Side-chain replacements in a minibinder designed against the flagellar export chaperone FliS

Target, FliS from Methylococcales: MIRPRHTLEPYSQREKDFQTQPLPSNELVKMLFDTALESLLILPVLVERQDQVNKVREINRVMCIIYDLRELIDFERGGEFALSLSKLYSGMNQNLLEASKPNSKNQLANIQHVANILQQIKNTWDKAPDISVKNQWLH

Starting binder, 70 residues: MSIFARAFGLPEGETEEEAMRRMAESFEEAIREEERALESSDEEERERREELIQALKDALEALQALIQQL

The predicted pose of the binder on its target:
Amino acid sequence: MIRPRHTLEPYSQREKDFQTQPLPSNELVKMLFDTALESLLILPVLVERQDQVNKVREINRVMCIIYDLRELIDFERGGEFALSLSKLYSGMNQNLLEASKPNSKNQLANIQHVANILQQIKNTWDKAPDISVKNQWLH
Amino acid sequence: MSIFARAFGLPEGETEEEAMRRMAESFEEAIREEERALESSDEEERERREELIQALKDALEALQALIQQL
């Protein structure tokens, strides 16, 4: 789904239905990263098999997740970092859009660029030390 | 709660500074991997990859500036 509010339909019904609490939990954001990475793992096989229908389906899924991640950015508190991160996410979606075209040159490389970046961001989770019980109690 | 922990799904209990430093490490690793892959890229692939690498570097630079303010 590629639909910021200013472009149009179909707009995510989920966001309208959940207007009361737009800030997600840490678990929801982790699930978004994991779901996007699962789709990116499948895509090289779909490219090799020339399965254009499922390729576009999986690419659209990742692009929608990246749009959701962009909407979570706190521009007021994030300053220049938030702007740079938004630009990064947009560039990733441009690579996915290019890969979605039938028989596009370098579609596998474009997919792998996005997968690498998302995997490295997710690796902060995998390399996070277990938060000590003392730190958890200080909150 | 840290806005970086929420925005990136990092574990609770981490300070904003800790989250920023871990994210900076992730961007540094992403940059290294993308630069390594440039060696095998054709001209069109190289241009797209360089654009993403620059976006990663811009984000890392902005993040490091935030860390220095702490």

The site is largely helical. Target Phe81, Leu85, Leu88, Met92, Ile117 and Ile121 form a hydrophobic surface, met by binder residues including Phe8, Met23, Phe27, Leu52, Leu56 and Leu63. Alongside it, target His113, Asn116 and Gln120 offer hydrogen bonds. All structures and binding changes described here come from computational prediction, not measurement. Each variant is compared with the parent sequence, meaning the best binder up to that point.

The first replacement is Ala59Leu, and the result is predicted to bind far more loosely than the parent sequence. In the third helix, binder Ala59 rests against target Phe81 and Ser84. The variant cannot be placed reliably, which suggests that leucine lacks room among its present neighbours.

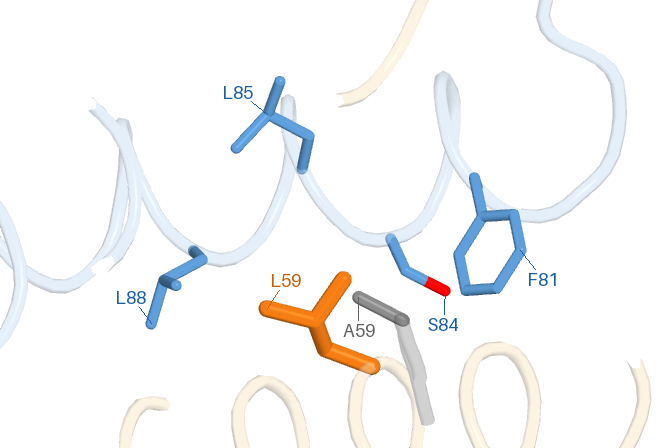
Ala59Leu near target Phe81, Ser84, Leu85 and Leu88, with the old side chain gray, the new one orange and target residues blue. Throughout, dashed lines are the polar contacts of just the one model drawn; the text goes by what most predictions agree on, which may be fewer bonds.

Ile3Val/Arg6Ala/Ala55Gln is a predicted improvement and becomes the parent sequence. In the first helix, binder position 3 moves from target Arg77 to Gly78 and Phe81, while position 6 gives up target Leu23. Binder Gln55 keeps the contact with target Leu88. Smaller side chains may help the first helix settle, although no single replacement can be credited.

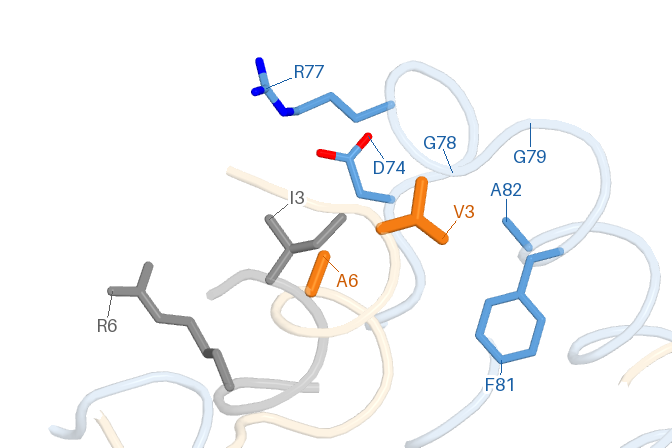
Arg6Ala and Ile3Val near target Asp74, Arg77, Gly78 and Phe81, with the old binder laid onto the new pose.

The Leu52Trp variant loses predicted affinity. Binder Leu52 fits against target Gly91, Met92 and Ile117. Tryptophan reaches target Leu88 and Asn95 but leaves Ile117, and the binder shifts, probably to accommodate the bulky ring.

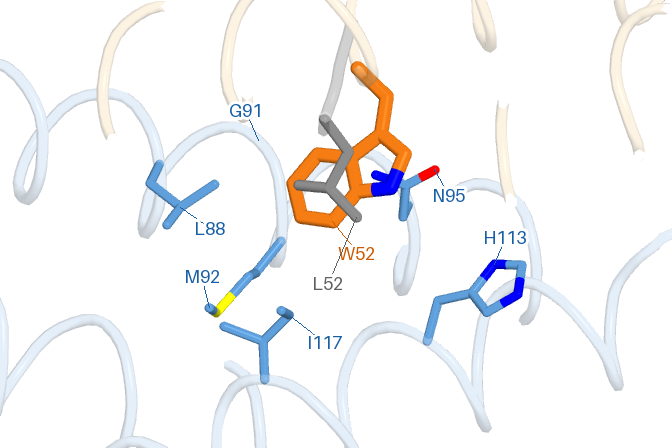
Leu52Trp among target Leu88, Gly91, Met92, Asn95 and Ile117.

Carrying Leu63Phe, the binder is expected to bind far worse than the parent sequence. Binder Leu63 lies against target Phe81, and no dependable arrangement emerges with phenylalanine. Both side chains are hydrophobic, so shape seems to matter here.

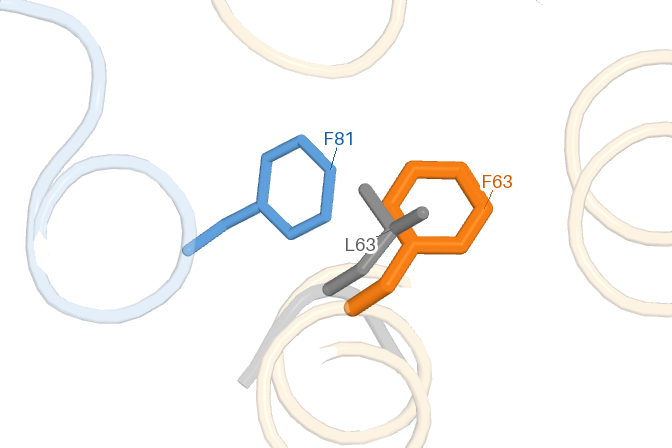
Leu63Phe beside target Phe81.

The modelled interaction of the Ala19Val/Glu29Asp/Glu44Asp/Leu63Asn variant loses much of its strength. Shortening binder Glu29 removes a salt bridge to target Lys134 and most of the contact with target Gln120. Binder Asn63 still meets target Phe81, but a polar amide is presumably a poorer partner for that ring. Either change could contribute.

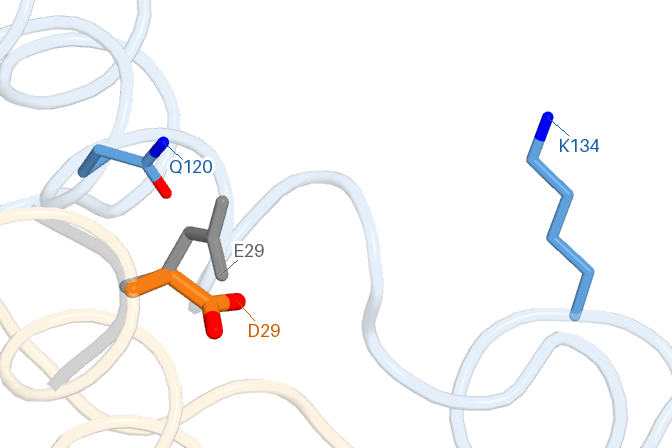
Glu29Asp with target Gln120 and Lys134.

With Gly9Thr, the binder is predicted to hold about as tightly as the parent sequence, which is retained. This loop glycine only grazes target Ser25 and Asn26, whereas threonine hydrogen-bonds to Asn26. The binder shifts, however, and its Phe8 leaves target Phe81 and Leu85, perhaps cancelling the gain.

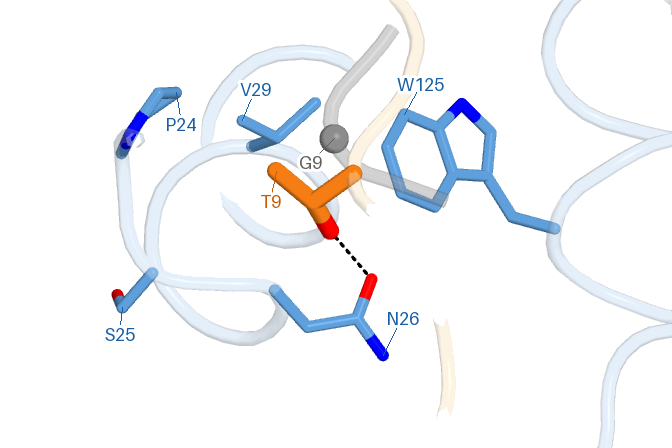
Gly9Thr near target Ser25, Asn26 and Trp125.

Phe4Ile/Met23Ala/Glu33Gln is computed to make little difference and is not kept. Binder position 4 moves from target Thr124 to Phe81, and position 23 loses target Ile121. Binder Gln33 lacks the glutamate's hydrogen bonds to target Asn116 and Gln120 and its salt bridge to Lys134. These contacts may be dispensable, or the new packing may offset their loss.

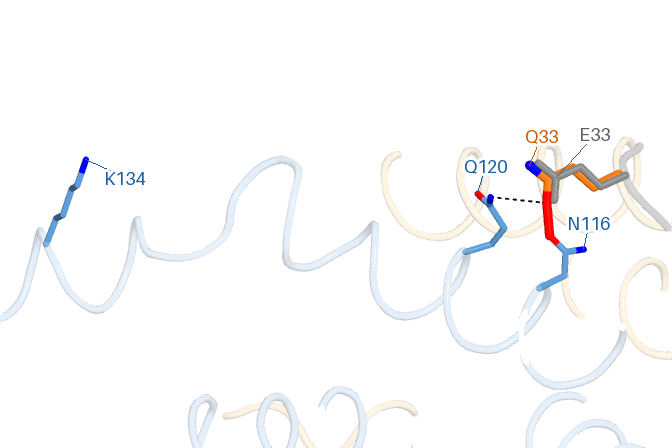
Glu33Gln with target Asn116, Gln120 and Lys134.

The Met1Tyr/Leu10Gln/Met23His variant suffers a large loss of predicted affinity. Binder Tyr1 trades a backbone hydrogen bond to target Arg77 for contact with target Leu23 and Asp74. In the shifted complex, binder Gln10 loses target Trp125 and binder His23 loses target Ile121, consistent with polar groups suiting these hydrophobic partners poorly.

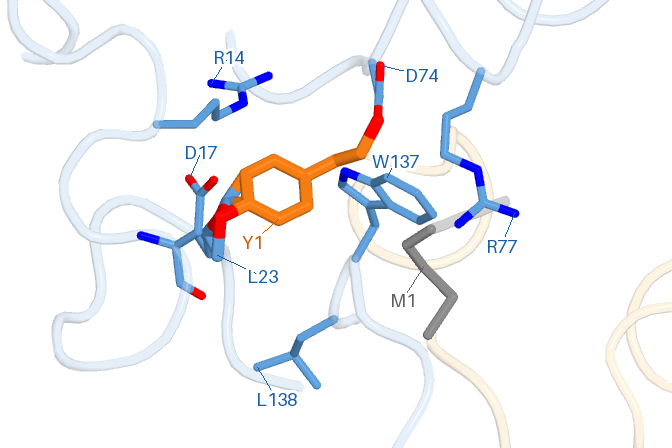
Met1Tyr near target Leu23, Asp74 and Arg77, with the old binder laid onto the new pose.

Carrying Leu10Gln/Ser26Asn/Leu56Asp, the binder is predicted to bind worse. Binder Leu56 covers target Leu88 and Ile117, whereas aspartate hydrogen-bonds to target His113 in a shifted complex. Binder Asn26 loses a hydrogen bond to the target Gln120 backbone, and binder Gln10 scarcely reaches target Trp125. The new polar contact probably cannot repay the lost hydrophobic burial.

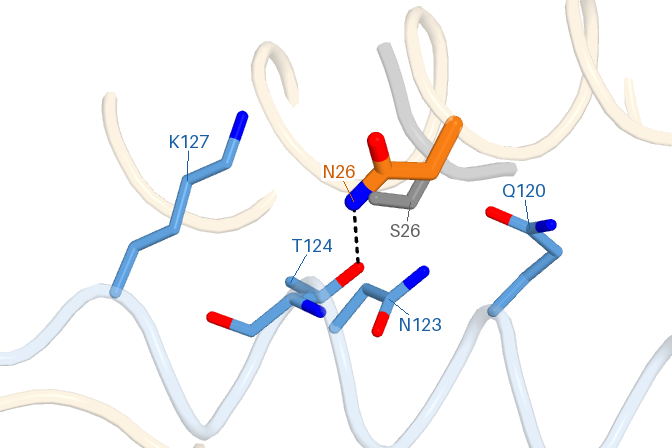
Ser26Asn near target Gln120, Asn123, Thr124 and Lys127.

The computed interaction of the Gly9Tyr/Glu45Met/Arg48Glu/Ala62Leu variant weakens greatly, and its placement is uncertain. In the parent sequence, Glu45 hydrogen-bonds to target His113, Arg48 forms a salt bridge with target Glu98, and Ala62 abuts target Glu80 and Phe81. Charge repulsion at binder position 48 and crowding at 62 are plausible causes, but neither is isolated.

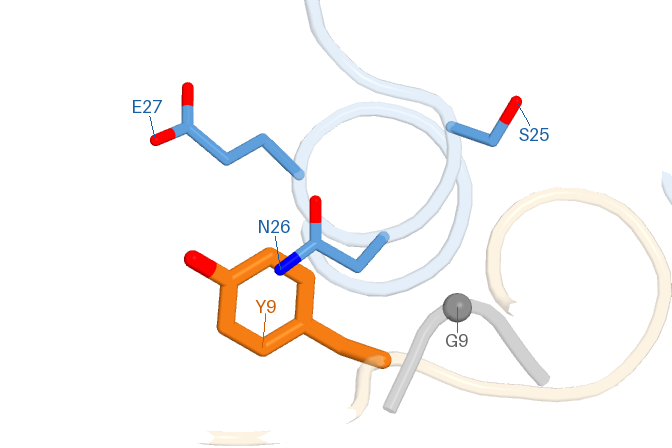
Gly9Tyr near target Ser25, Asn26 and Glu27, with the variant laid onto the earlier design's pose.

Glu34Gln/Asp58Ser/Ala59Val yields a far looser predicted binder. Binder Ser58 gains a hydrogen bond to target Ser84, and binder Val59 adds target Phe81 and Leu88. Against this, binder Gln34 loses the bond to target Asn116, and binder Leu52 leaves target Gly91 and Met92. Local gains may come at the expense of packing further along the helix.

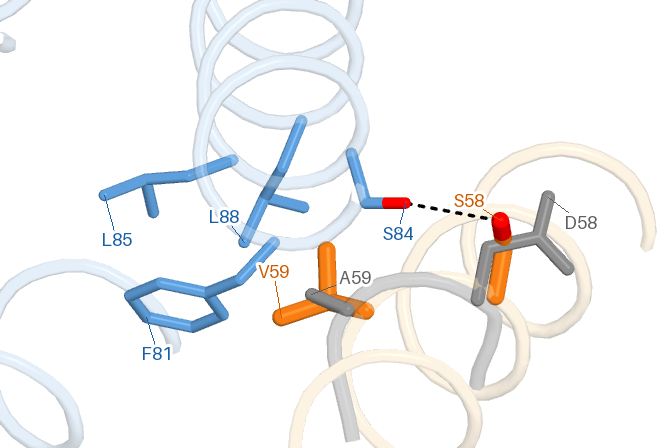
Ala59Val and Asp58Ser near target Phe81, Ser84, Leu85 and Leu88.

Leu70Gln is expected to be an improvement and is carried forward. Neither side chain at the binder's last position makes a lasting contact with the target, so contacts do not explain the gain. Glutamine may simply suit an exposed chain end.

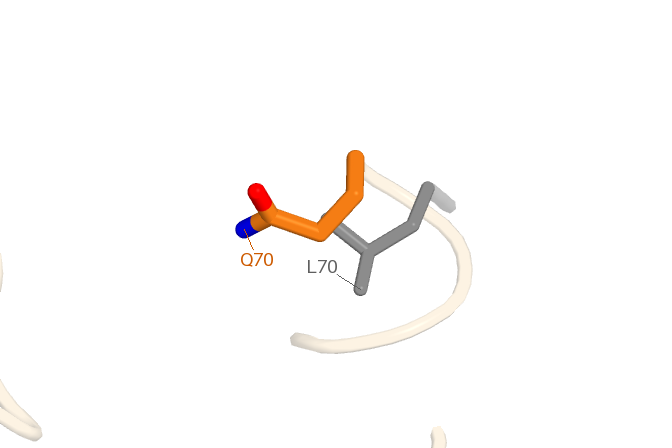
Leu70Gln, with no target residue close enough to be drawn.

The Ala30Ile/Glu44Val/Glu45Ile/Leu66Glu variant loses much of its predicted affinity. Binder Val44 and Ile45 both touch target Asn106, but the hydrogen bond from position 45 to target His113 is gone. Binder Glu66 abandons target Phe81. Binder Ile30 still meets target Gln120, though its bulk may explain why binder Ser26 and Glu29 lose interactions with that residue.

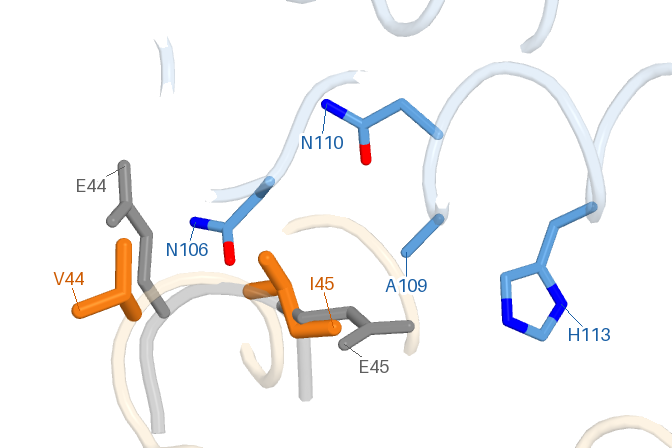
Glu45Ile and Glu44Val near target Asn106, Ala109, Asn110 and His113.

Carrying Phe8Gln/Ser26Asp/Gln55Leu/Leu66Ile, the binder is modelled as binding far worse, with no trustworthy placement. In the parent sequence, Phe8 nestles among target Phe81, Leu85, Ile121 and Trp125. Putting an amide into that hydrophobic pocket is a likely cause, although the other replacements also alter residues that touch the target.

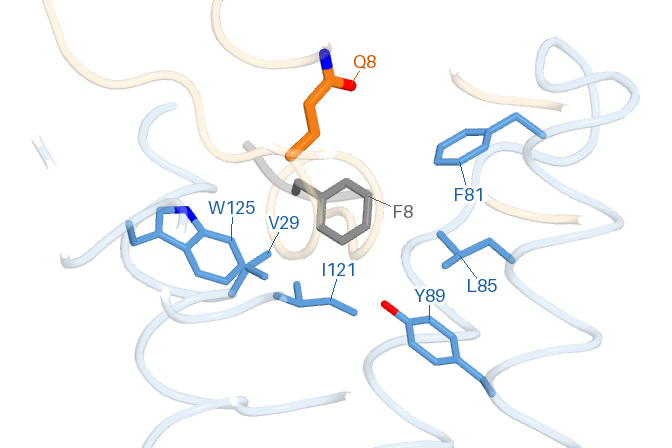
Phe8Gln among target Phe81, Leu85, Ile121 and Trp125, with the variant laid onto the earlier design's pose.

The predicted interaction of the Leu52Phe variant weakens sharply. Phenylalanine keeps target Gly91, Met92 and Ile117 and adds Leu88, yet the binder shifts, and its Glu33 and Glu34 lose hydrogen bonds to target Gln120 and Asn116, respectively. As with tryptophan, an aromatic ring here appears to disturb the binder's second helix.

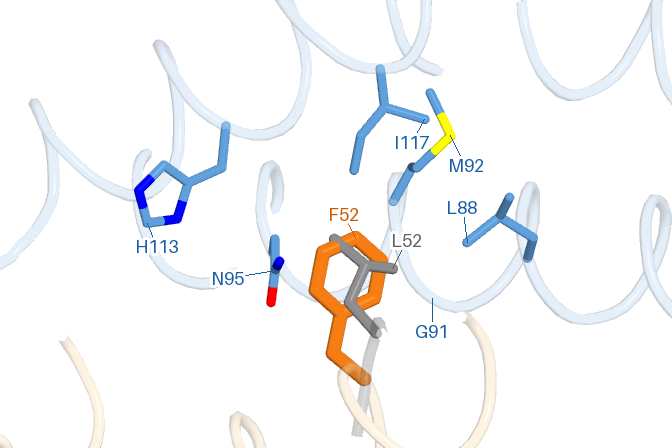
Leu52Phe among target Leu88, Gly91, Met92 and Ile117.

Glu45Lys/Arg48Ile/Gln55Tyr gives a binder computed to be looser than the parent sequence. Binder Tyr55 extends beyond target Leu88 to Lys87 and Gly91. However, binder position 45 loses its hydrogen bond to target His113, and position 48 largely withdraws from target Glu98. The original charged residues probably suit this polar edge better.

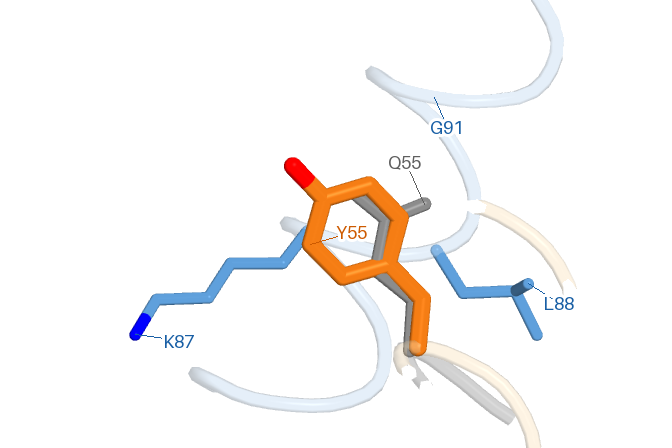
Gln55Tyr with target Lys87, Leu88 and Gly91.

Met23Leu/Phe27Leu/Asp58His/Ala59Leu is a predicted improvement and becomes the parent sequence. Binder Leu59 reaches target Phe81 and Leu85 as well as Ser84, and binder Leu23 exchanges target Ile121 for Phe81. Binder Leu27 recedes from target Ile121, while position 58 remains marginal. Ala59Leu alone is strongly unfavourable in the starting binder, so trimming Phe27 may make room for it, although no variant isolates that pairing.

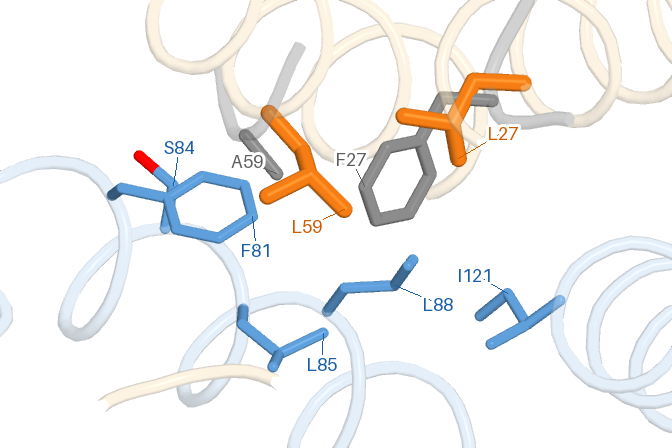
Ala59Leu and Phe27Leu near target Phe81, Ser84, Leu85 and Ile121.

The Val3Leu/Leu10Val/Pro11Thr/Arg49Gly variant shows a large drop in predicted affinity. Binder Leu3 adds target Arg77, but binder Val10 loses a backbone hydrogen bond to target Asn26, and binder Thr11 leaves target Thr124 and Trp125. Binder Gly49 forfeits the arginine's hydrogen bond to target His113 and may also destabilise the third helix.

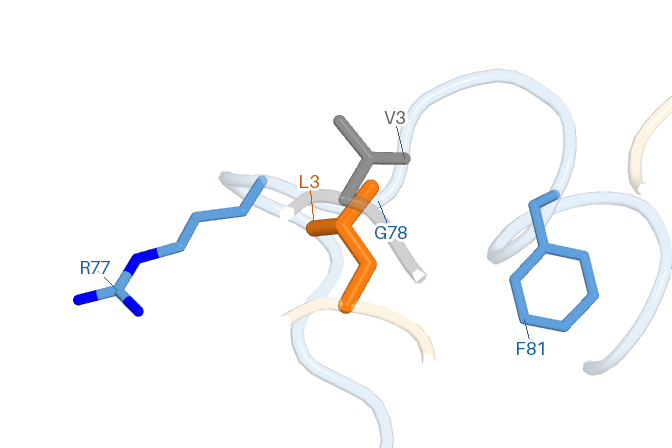
Val3Leu near target Arg77, Gly78 and Phe81.

The best design overall carries Ile3Val/Arg6Ala/Met23Leu/Phe27Leu/Ala55Gln/Asp58His/Ala59Leu/Leu70Gln. Its interface is modelled with confidence, and it is predicted to bind far better than the starting binder.

Final sequence: MSVFAAAFGLPEGETEEEAMRRLAESLEEAIREEERALESSDEEERERREELIQQLKHLLEALQALIQQQ

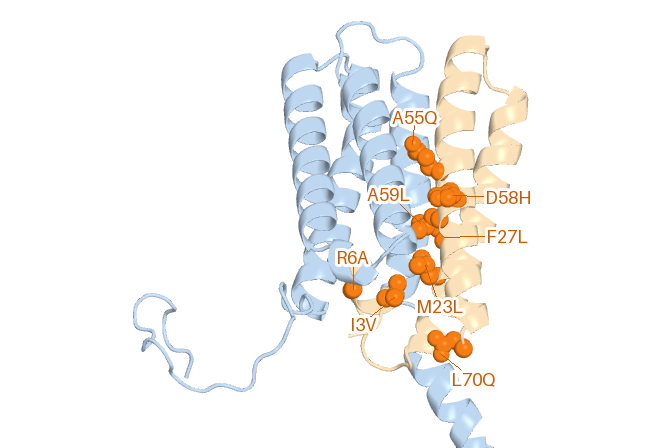
The whole final complex, with the target pale blue, the binder pale orange and side chains that differ from the start as orange spheres.

The predictions favour closely fitted hydrophobic cover around target Phe81, supplied by binder Phe4, Phe8, Leu23, Leu59, Leu63 and Leu66. Binder Leu52 and Leu56 extend that cover over target Leu88, Met92 and Ile117. Leucine is preferred to the aromatic residues tried at binder positions 52 and 63. Extra bulk at 59 is favoured only alongside other replacements, including a smaller residue at 27, and small side chains at 3 and 6 likewise succeed as part of a group.

At the polar edge, the predictions favour keeping binder Glu34, Glu45 and Arg49 around target His113, binder Arg48 opposite target Glu98, and binder Ser26 against target Gln120. They argue against stripping these contacts or placing polar side chains at binder positions 8, 56, 63 and 66, although that evidence comes from combined replacements. Larger side chains that gain local contacts while displacing the rest of the binder are also best avoided.